Biochemist: The target is a bacterial DUF2147 domain-containing protein.

Target sequence: MTMCAVGVRAQRTSPAGFWQTLSDSTGKPSAIVEIFESGGRFHGRIVQLLEDEPGSVCTQCTGARKGEPLVGMVFLTGLSADGDEFTGGEILDPDDGRTYRARIKLTDGGDKLKVRGFLGLSIFGRTQTWLRSK

Starting minibinder sequence: SEEEELRRLKAFMARLREFLKENYPDFDEENAGGPFPDPAAVAGMNEVQYRLVVYRRVYRRLARRYGSDEKYREFVERQARAQ

Backbone model:
């Protein structure tokens, strides 16, 4: 009994896996994102677009990211565990091409993910909720 | 300059944030900011300009919520005199 739950608990306490983002305007799924661990930190890439053309690119991005395809883009980077949250990361919003500081927190027993992007201080931010997929 | 304006506004907003946390039990920092600007409305702005827009929007939202309260008005007045 004590040994059989370890894998399940790690899954429920880890942001790794597949997530549906939700459109703020419609409340419907807008993309599928994979969060993955690399180098001791967590990152996220867009796997699939649900509301836009699969070949959509980041037209508002600048520099090396100008015109980068959205599918395959690693847009969430550098999160590390920090108590019951994951902090110290950055998130790029493909709609405006801008990078925000990021932190995330698992909620609802690991089935939901609060994702907060902010400019400098947390008060200058917005939080979205993503739903675990699969 | 815009950089100086941003620095001053950021410092003011940091003090305002702490004041609100200390003085208003219903202050909900997570929802204080409201939506980010429409991307079309801020297209072409550099980062300093964009942050000024965002910080000013948050300030205006807080002023609408708390601006009729005497404690809030007194705080803002004191900050202006400290210039």
């Amino acid at each position: 009994m004590t040994m059989c739950a370890v894998g399940v608990r790690a899954q429920r306490t880890s942001p790794a896996g597949f997530w549906q983002t939700l459109s703020d305007s419609t409340g419907k799924p807008s993309a599928i994102v994979e969060i993955f661990e690399s180098g001791g930190r967590f990152h996220g890439r867009i796997v699939q677009l649900l509301e836009d053309e699969p070949g959509s690119v980041c037209t508002q991005c600048t520099g090396a990211r100008k015109g980068e395809p959205l599918v395959g883009m690693v847009f969430l980077t550098g999160l590390s565990a920090d108590g019951d949250e994951f902090t110290g990361g950055e998130i790029l919003d493909p709609d405006d091409g801008r990078t925000y500081r990021a932190r995330i927190k698992l909620t609802d027993g690991g089935d939901k993910l609060k994702v907060r992007g902010f400019l400098g201080l947390s008060i200058f931010g917005r939080t979205q909720t993503w739903l675990r997929s699969k | 300059s815009e950089e100086e304006e941003l620095r001053r506004l950021k410092a003011f907003m940091a003090r305002l944030r702490e004041f609100l946390k200390e003085n208003y039990p219903d202050f909900d920092e997570e929802n204080a900011g409201g939506p980010f600007p429409d991307p079309a409305a801020v297209a072409g702005m550099n980062e300093v300009q964009y942050r000024l827009v965002v910080y000013r929007r948050v300030y205006r939202r807080l002023a609408r919520r708390y601006g009729s309260d005497e404690k809030y008005r007194e705080f803002v007045e004191r900050q202006a005199r400290a210039q």

Structural biologist: All the structures and binding outcomes here are computed predictions, not experimental measurements.

Biochemist: Would the binder changes A43F and Y50V make any difference to binding?

Structural biologist: Yes, predicted binding is far weaker. In the starting binder, loop residue A43 only grazes target Q60, while Y50 in helix 2 rests against target R98, Y100 and L119 and hydrogen-bonds to Y100. Valine may be too short to fill that site, but the candidate has no reliable pose, and either change could be responsible.

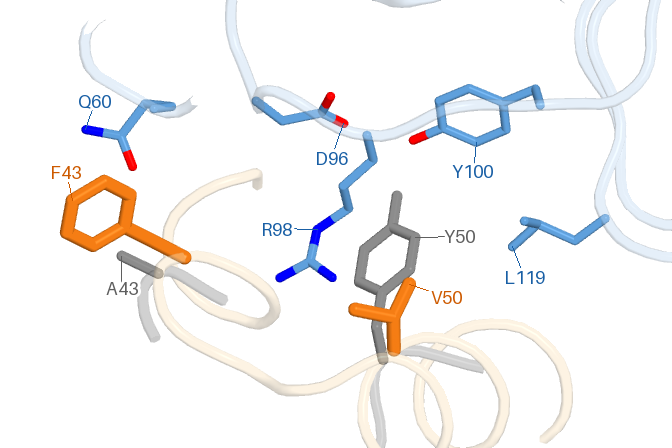
Y50V and A43F laid onto the earlier pose near target Q60, R98, Y100 and L119, with old side chains gray, new ones orange and target residues blue. Only one of the repeated predictions is pictured each time, with dashes for its possible hydrogen bonds; the discussion ignores those that don't recur across predictions.

Biochemist: Suppose I claim that Y50F with V54N improves on the start. Do you agree?

Structural biologist: I disagree; it is predicted to bind far worse and cannot be placed with confidence. Binder V54, in helix 2, touches target L119. A polar asparagine plausibly suits that greasy neighbor poorly, though this pair does not separate the changes.

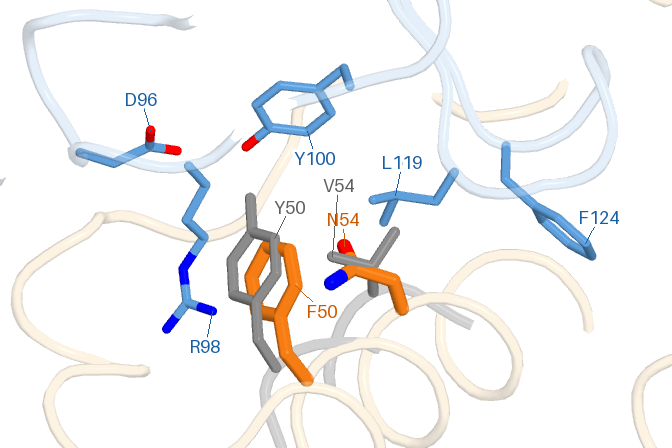
Y50F and V54N near target R98, Y100, L119 and F124.

Biochemist: Would F36Y with Y50E bind less well than the start?

Structural biologist: Yes, far less well in the prediction, with no dependable pose. Binder loop residue F36 originally lies against target Y100, F124, G125 and R126. Burying a new hydroxyl there could be costly, as could trading the ring at binder position 50 for a charge.

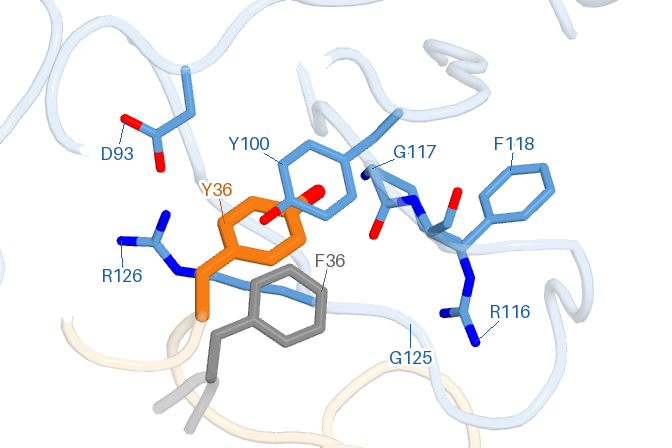
F36Y near target Y100, R116, G125 and R126.

Biochemist: Assume only Y50F is introduced. Is binding predicted to drop?

Structural biologist: No, it is predicted to rise, making this the best design so far. The ring still meets target R98, Y100 and L119 without the hydrogen bond, suggesting that it matters more than the hydroxyl. Binder F36 gains target L119, and binder V58 gains target I123. This also points to V54N as the problem in the earlier pair.

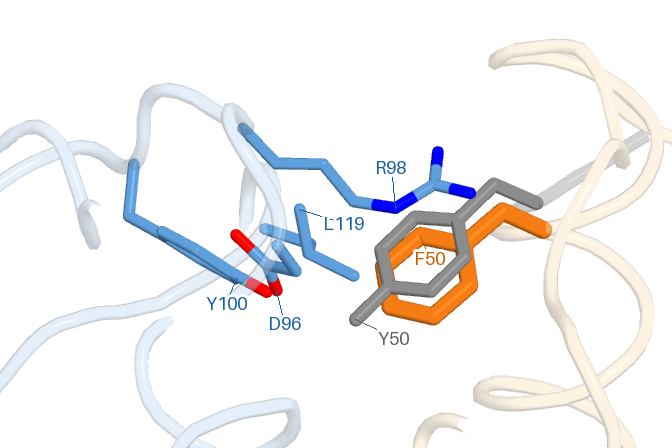
Y50F beside target D96, R98, Y100 and L119.

Biochemist: With F50 carried forward, would E30Y raise or lower binding?

Structural biologist: Lower it, according to the prediction. In this model, binder loop residue E30 forms a salt bridge with target R103 and a hydrogen bond with target T127. Tyrosine keeps the backbone hydrogen bond to target R116 but loses both of those polar links, which probably explains the decline.

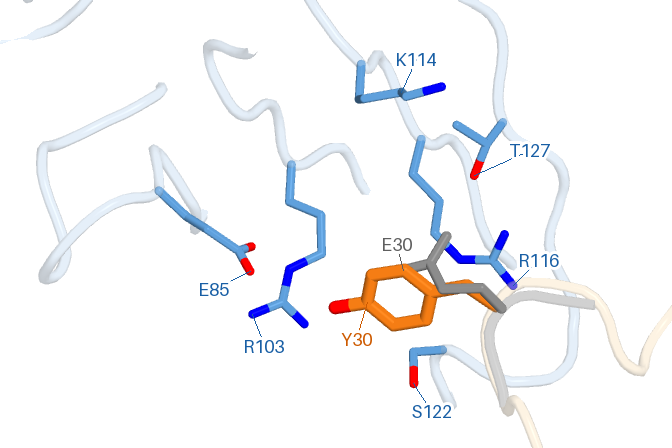
E30Y near target R103, K114, R116 and T127.

Biochemist: Would R17Q with F36M bind any differently from the best design so far?

Structural biologist: Yes, it is modelled to bind more strongly, so both changes stay. In binder helix 1, Q17 touches target I123 as arginine does. The flexible M36 meets target G125 and R126, giving up the ring's contacts with Y100, L119 and F124. Meanwhile, binder A14 gains target L121 and binder V54 gains target F124. The interface may settle better overall, but neither change can take sole credit.

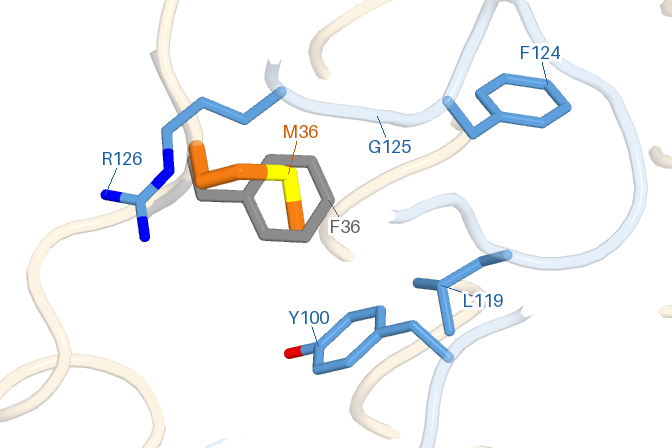
F36M near target Y100, L119, F124, G125 and R126.

Biochemist: Agree or disagree: E30I with M36G makes a better binder?

Structural biologist: Disagree; computed binding is far worse, and no convincing pose emerges. Isoleucine cannot reproduce binder E30's salt bridge, now with target K114, while glycine removes the side chain lying against target G125 and R126. Glycine may also loosen the binder's loop.

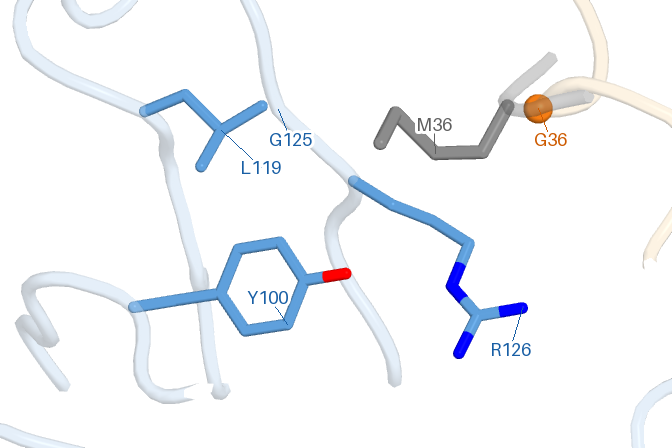
M36G laid onto the earlier pose near target Y100, L119, G125 and R126.

Biochemist: Would the E30D candidate bind less well?

Structural biologist: No, it is predicted to bind about as well, so E30 stays. The shorter acid forms salt bridges with target R103, K114 and R116 but loses target T127, and binder F50 loses target Y100. The gains and losses may cancel.

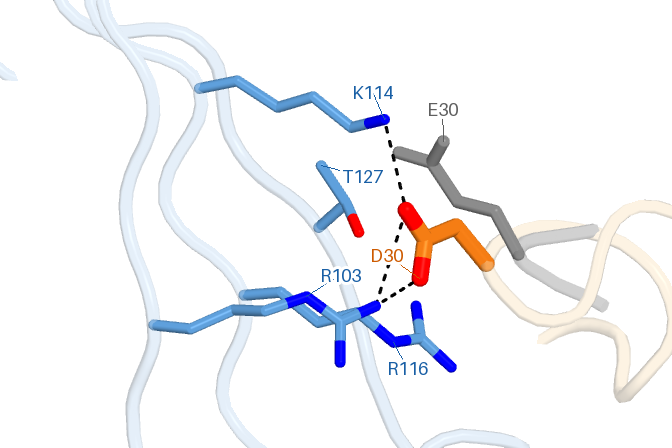
E30D among target R103, K114, R116 and T127.

Biochemist: If K10F is introduced, is binding predicted to drop?

Structural biologist: No, it is predicted to rise, and F10 is kept. In binder helix 1, lysine only brushes target L121, whereas phenylalanine lies against G120 and L121. Covering this nonpolar stretch of target loop is the likely benefit.

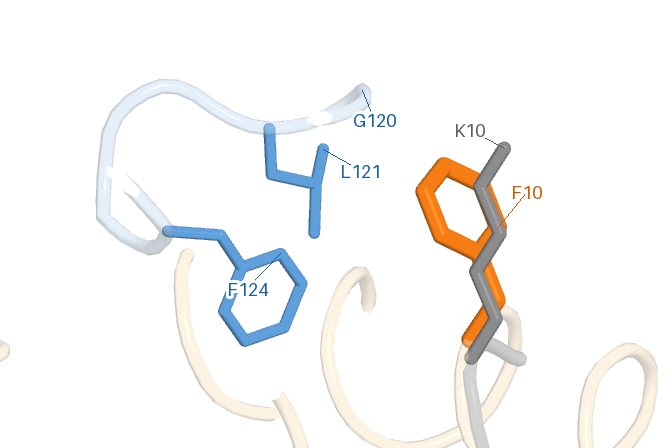
K10F beside target G120, L121 and F124.

Biochemist: Would E30T with R51S be expected to raise or lower binding?

Structural biologist: Lower it, most likely. Binder T30 retains the backbone hydrogen bond to target R116 but loses the links to target K114 and T127. In helix 2, the short S51 hardly reaches target L119, which arginine leans against. Either loss could contribute.

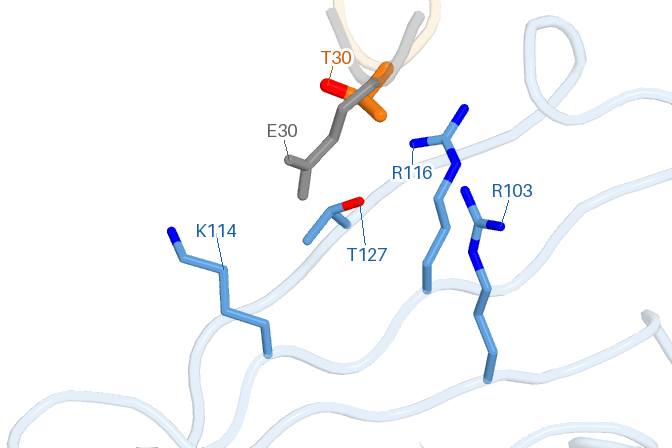
E30T near target R103, K114, R116 and T127.

Biochemist: Would A14Y with E30V alter binding?

Structural biologist: Yes, predicted binding is much weaker. In binder helix 1, Y14 touches target L121 as alanine does, but V30 loses glutamate's hold on target K114, R116 and T127. Binder N31 takes over the backbone hydrogen bond to R116, suggesting a shifted loop. The bulkier Y14 may share the blame.

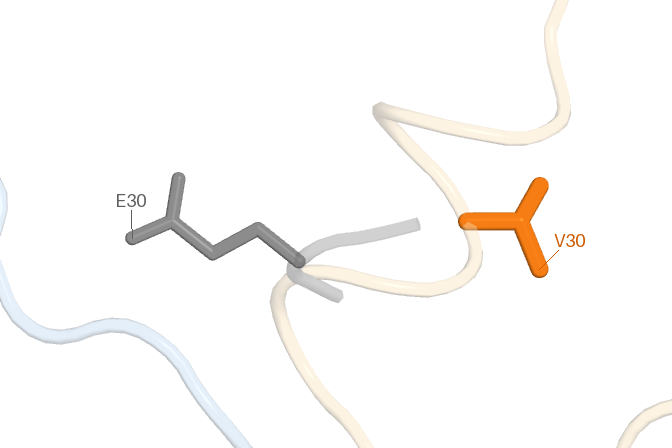
E30V with the old binder laid onto the new pose and no target residue close enough to draw.

Biochemist: Say I claim that V42T with Y55A beats the best design so far. Agreed?

Structural biologist: Agreed, it is predicted to bind better, and both changes carry forward. Binder loop position 42 keeps its backbone hydrogen bond to target R98. In helix 2, A55 still touches target F124 but loses tyrosine's hydrogen bond to the target L119 backbone. Binder F10 moves from target G120 and L121 to F124, and binder Q17 gains a hydrogen bond to target S122. A smaller residue may let the helices settle differently, though neither change is isolated here.

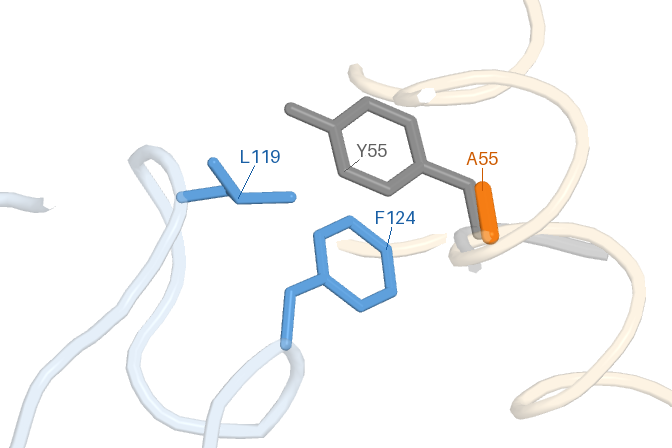
Y55A beside target L119 and F124.

Biochemist: Would F10N with E30H bind less well?

Structural biologist: No, about as well in the prediction, and neither is adopted. Binder N10 only skims target L121 and F124, while H30 loses the salt bridge to target K114 but adds a hydrogen bond to target R116. That bond may compensate, so a negative charge seems not to be essential. The contacts do not explain why losing the F10 ring is tolerated.

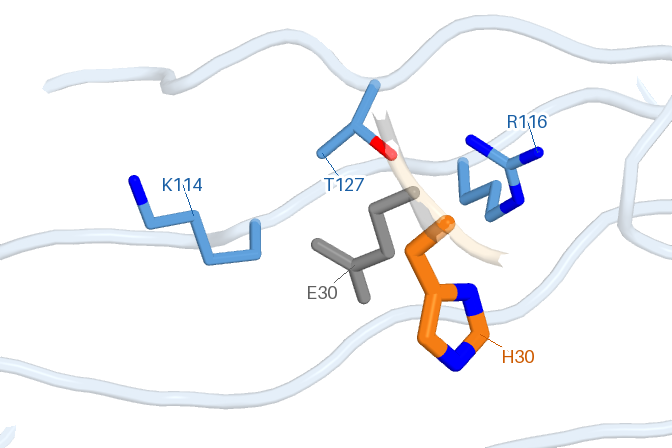
E30H near target K114, R116 and T127.

Biochemist: Assume F27L and G33K go in. Is binding predicted to drop?

Structural biologist: Yes, a drop is predicted. Both binder loop positions go from grazing target I123 to having no lasting contact. Binder E30 also loses its salt bridge to target K114 and its backbone hydrogen bond to target R116, so the harm may come indirectly, through the loop's shape.

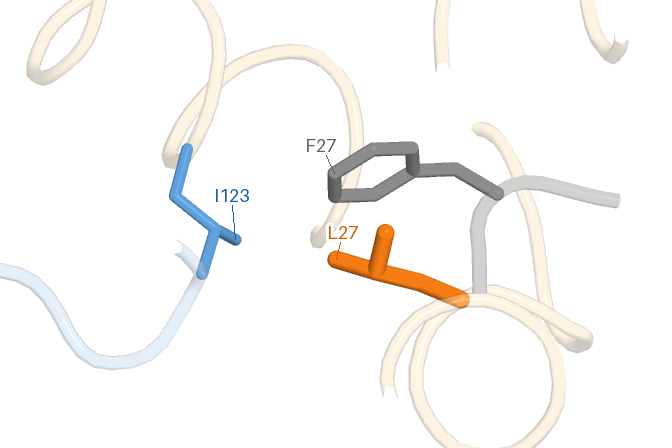
F27L near target I123.

Biochemist: Should I expect E29T with M36I to raise or lower binding?

Structural biologist: Expect it to lower binding. In the binder's loop, T29 still touches target S122 but lacks glutamate's hydrogen bond to it, and binder Q17 loses its bond there too. The branched I36 keeps target G125 but not methionine's current contact with target Y100. Both changes may matter.

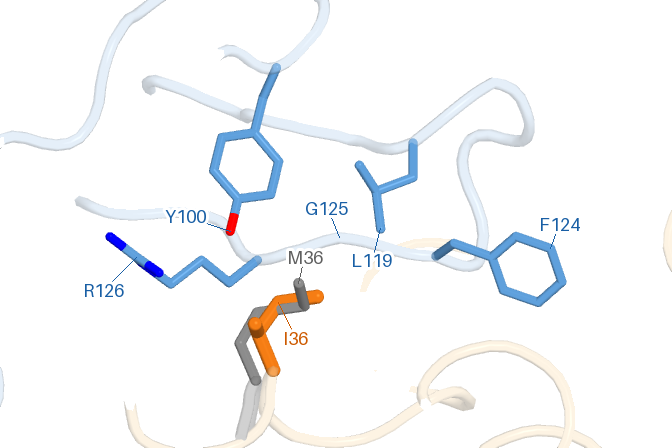
M36I near target Y100, F124, G125 and R126.

Biochemist: Would A14Y with A55Y bind any differently?

Structural biologist: Yes, more weakly, as modelled. Binder Y14 keeps the contact with target L121, and Y55 restores the hydrogen bond to the target L119 backbone. However, binder Q17 loses its hydrogen bonds to target S122 and I123, and binder V58 loses I123. The added bulk may disturb the neighboring fit.

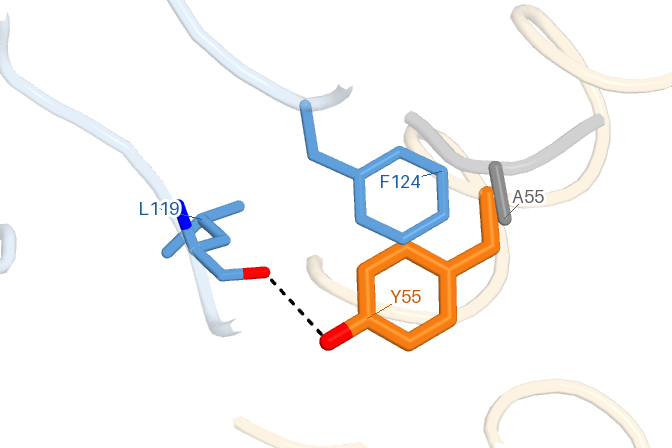
A55Y beside target L119 and F124.

Biochemist: Would you agree that M36F with N46S makes a better binder?

Structural biologist: No, predicted binding is about equal, so neither is kept. Binder F36 adds target L119, F124 and R126 to methionine's contacts, while loop position 46 only brushes target R98 either way. Broader contact brings no evident gain here.

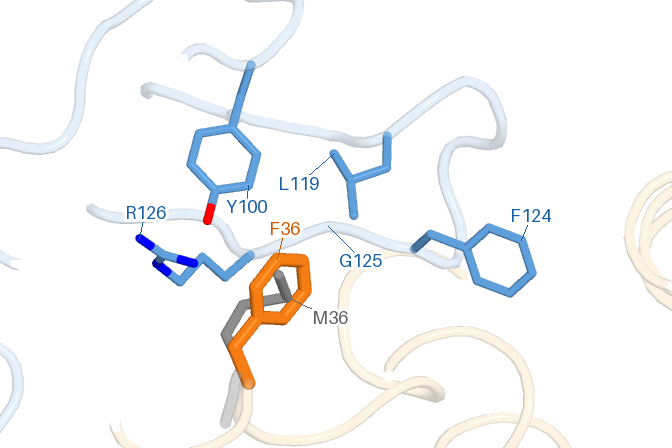
M36F near target Y100, L119, F124, G125 and R126.

Biochemist: Would Q17M with P39D bind less well?

Structural biologist: Yes, it is predicted to bind far less well. Binder M17 touches target L121 and I123 but loses glutamine's hydrogen bonds to target S122 and the I123 backbone. Binder loop residue P39 rests against target D95 and D96, and aspartate puts another negative charge beside D96. Repulsion and lost hydrogen bonds are both plausible causes.

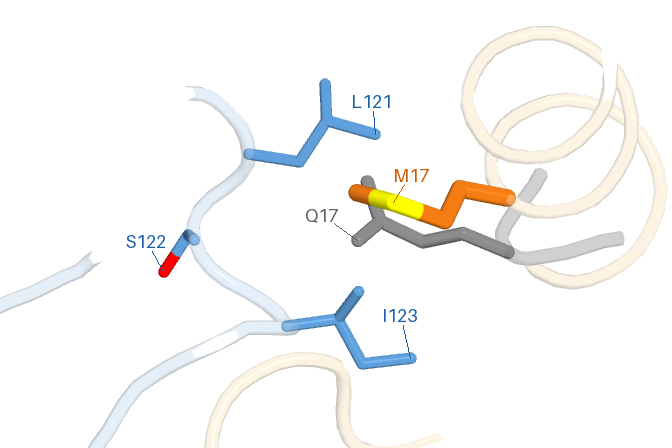
Q17M beside target L121, S122 and I123.

Biochemist: Which design comes out best overall?

Structural biologist: The one carrying K10F, R17Q, F36M, V42T, Y50F and Y55A. It is predicted to bind far better than the start, with a confidently modelled interface.

Its sequence is: SEEEELRRLFAFMARLQEFLKENYPDFDEENAGGPMPDPAATAGMNEVQFRLVVARRVYRRLARRYGSDEKYREFVERQARAQ

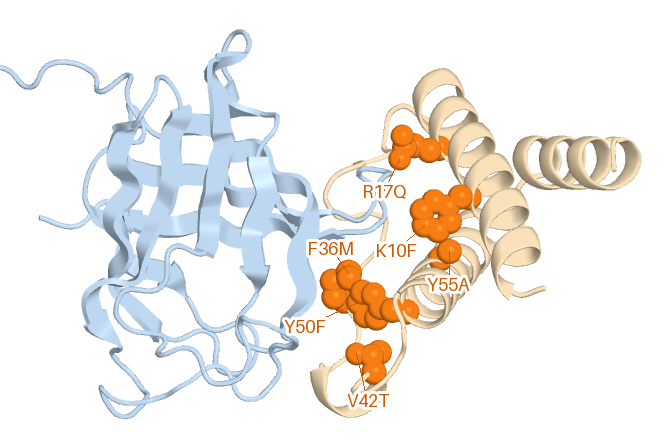
The whole final complex, with the target pale blue, the binder pale orange and side chains that differ from the start as orange spheres.

Biochemist: What does this target want from a binder?

Structural biologist: The predictions favor nonpolar cover for the target loop from L119 to F124, supplied by binder F10, M13, A14, V54, A55 and V58, with small residues at 14 and 55. They favor phenylalanine at binder position 50, against target R98, Y100 and L119, and accept methionine or phenylalanine at 36.

Around that core, they favor polar links: binder Q17 and E29 hydrogen-bonding to target S122, and an acid at binder position 30, or possibly histidine, facing target K114 and R116. Target R98 is held by the backbone of binder T42 and M45 and a salt bridge from binder E47.

They disfavor candidates that strip the polar bonds from binder position 30, put asparagine at 54, valine or glutamate at 50 or glycine at 36, disturb the loop at 27 and 33, or place an acid beside target D96. Most of those warnings come from paired changes, so each position's share remains uncertain.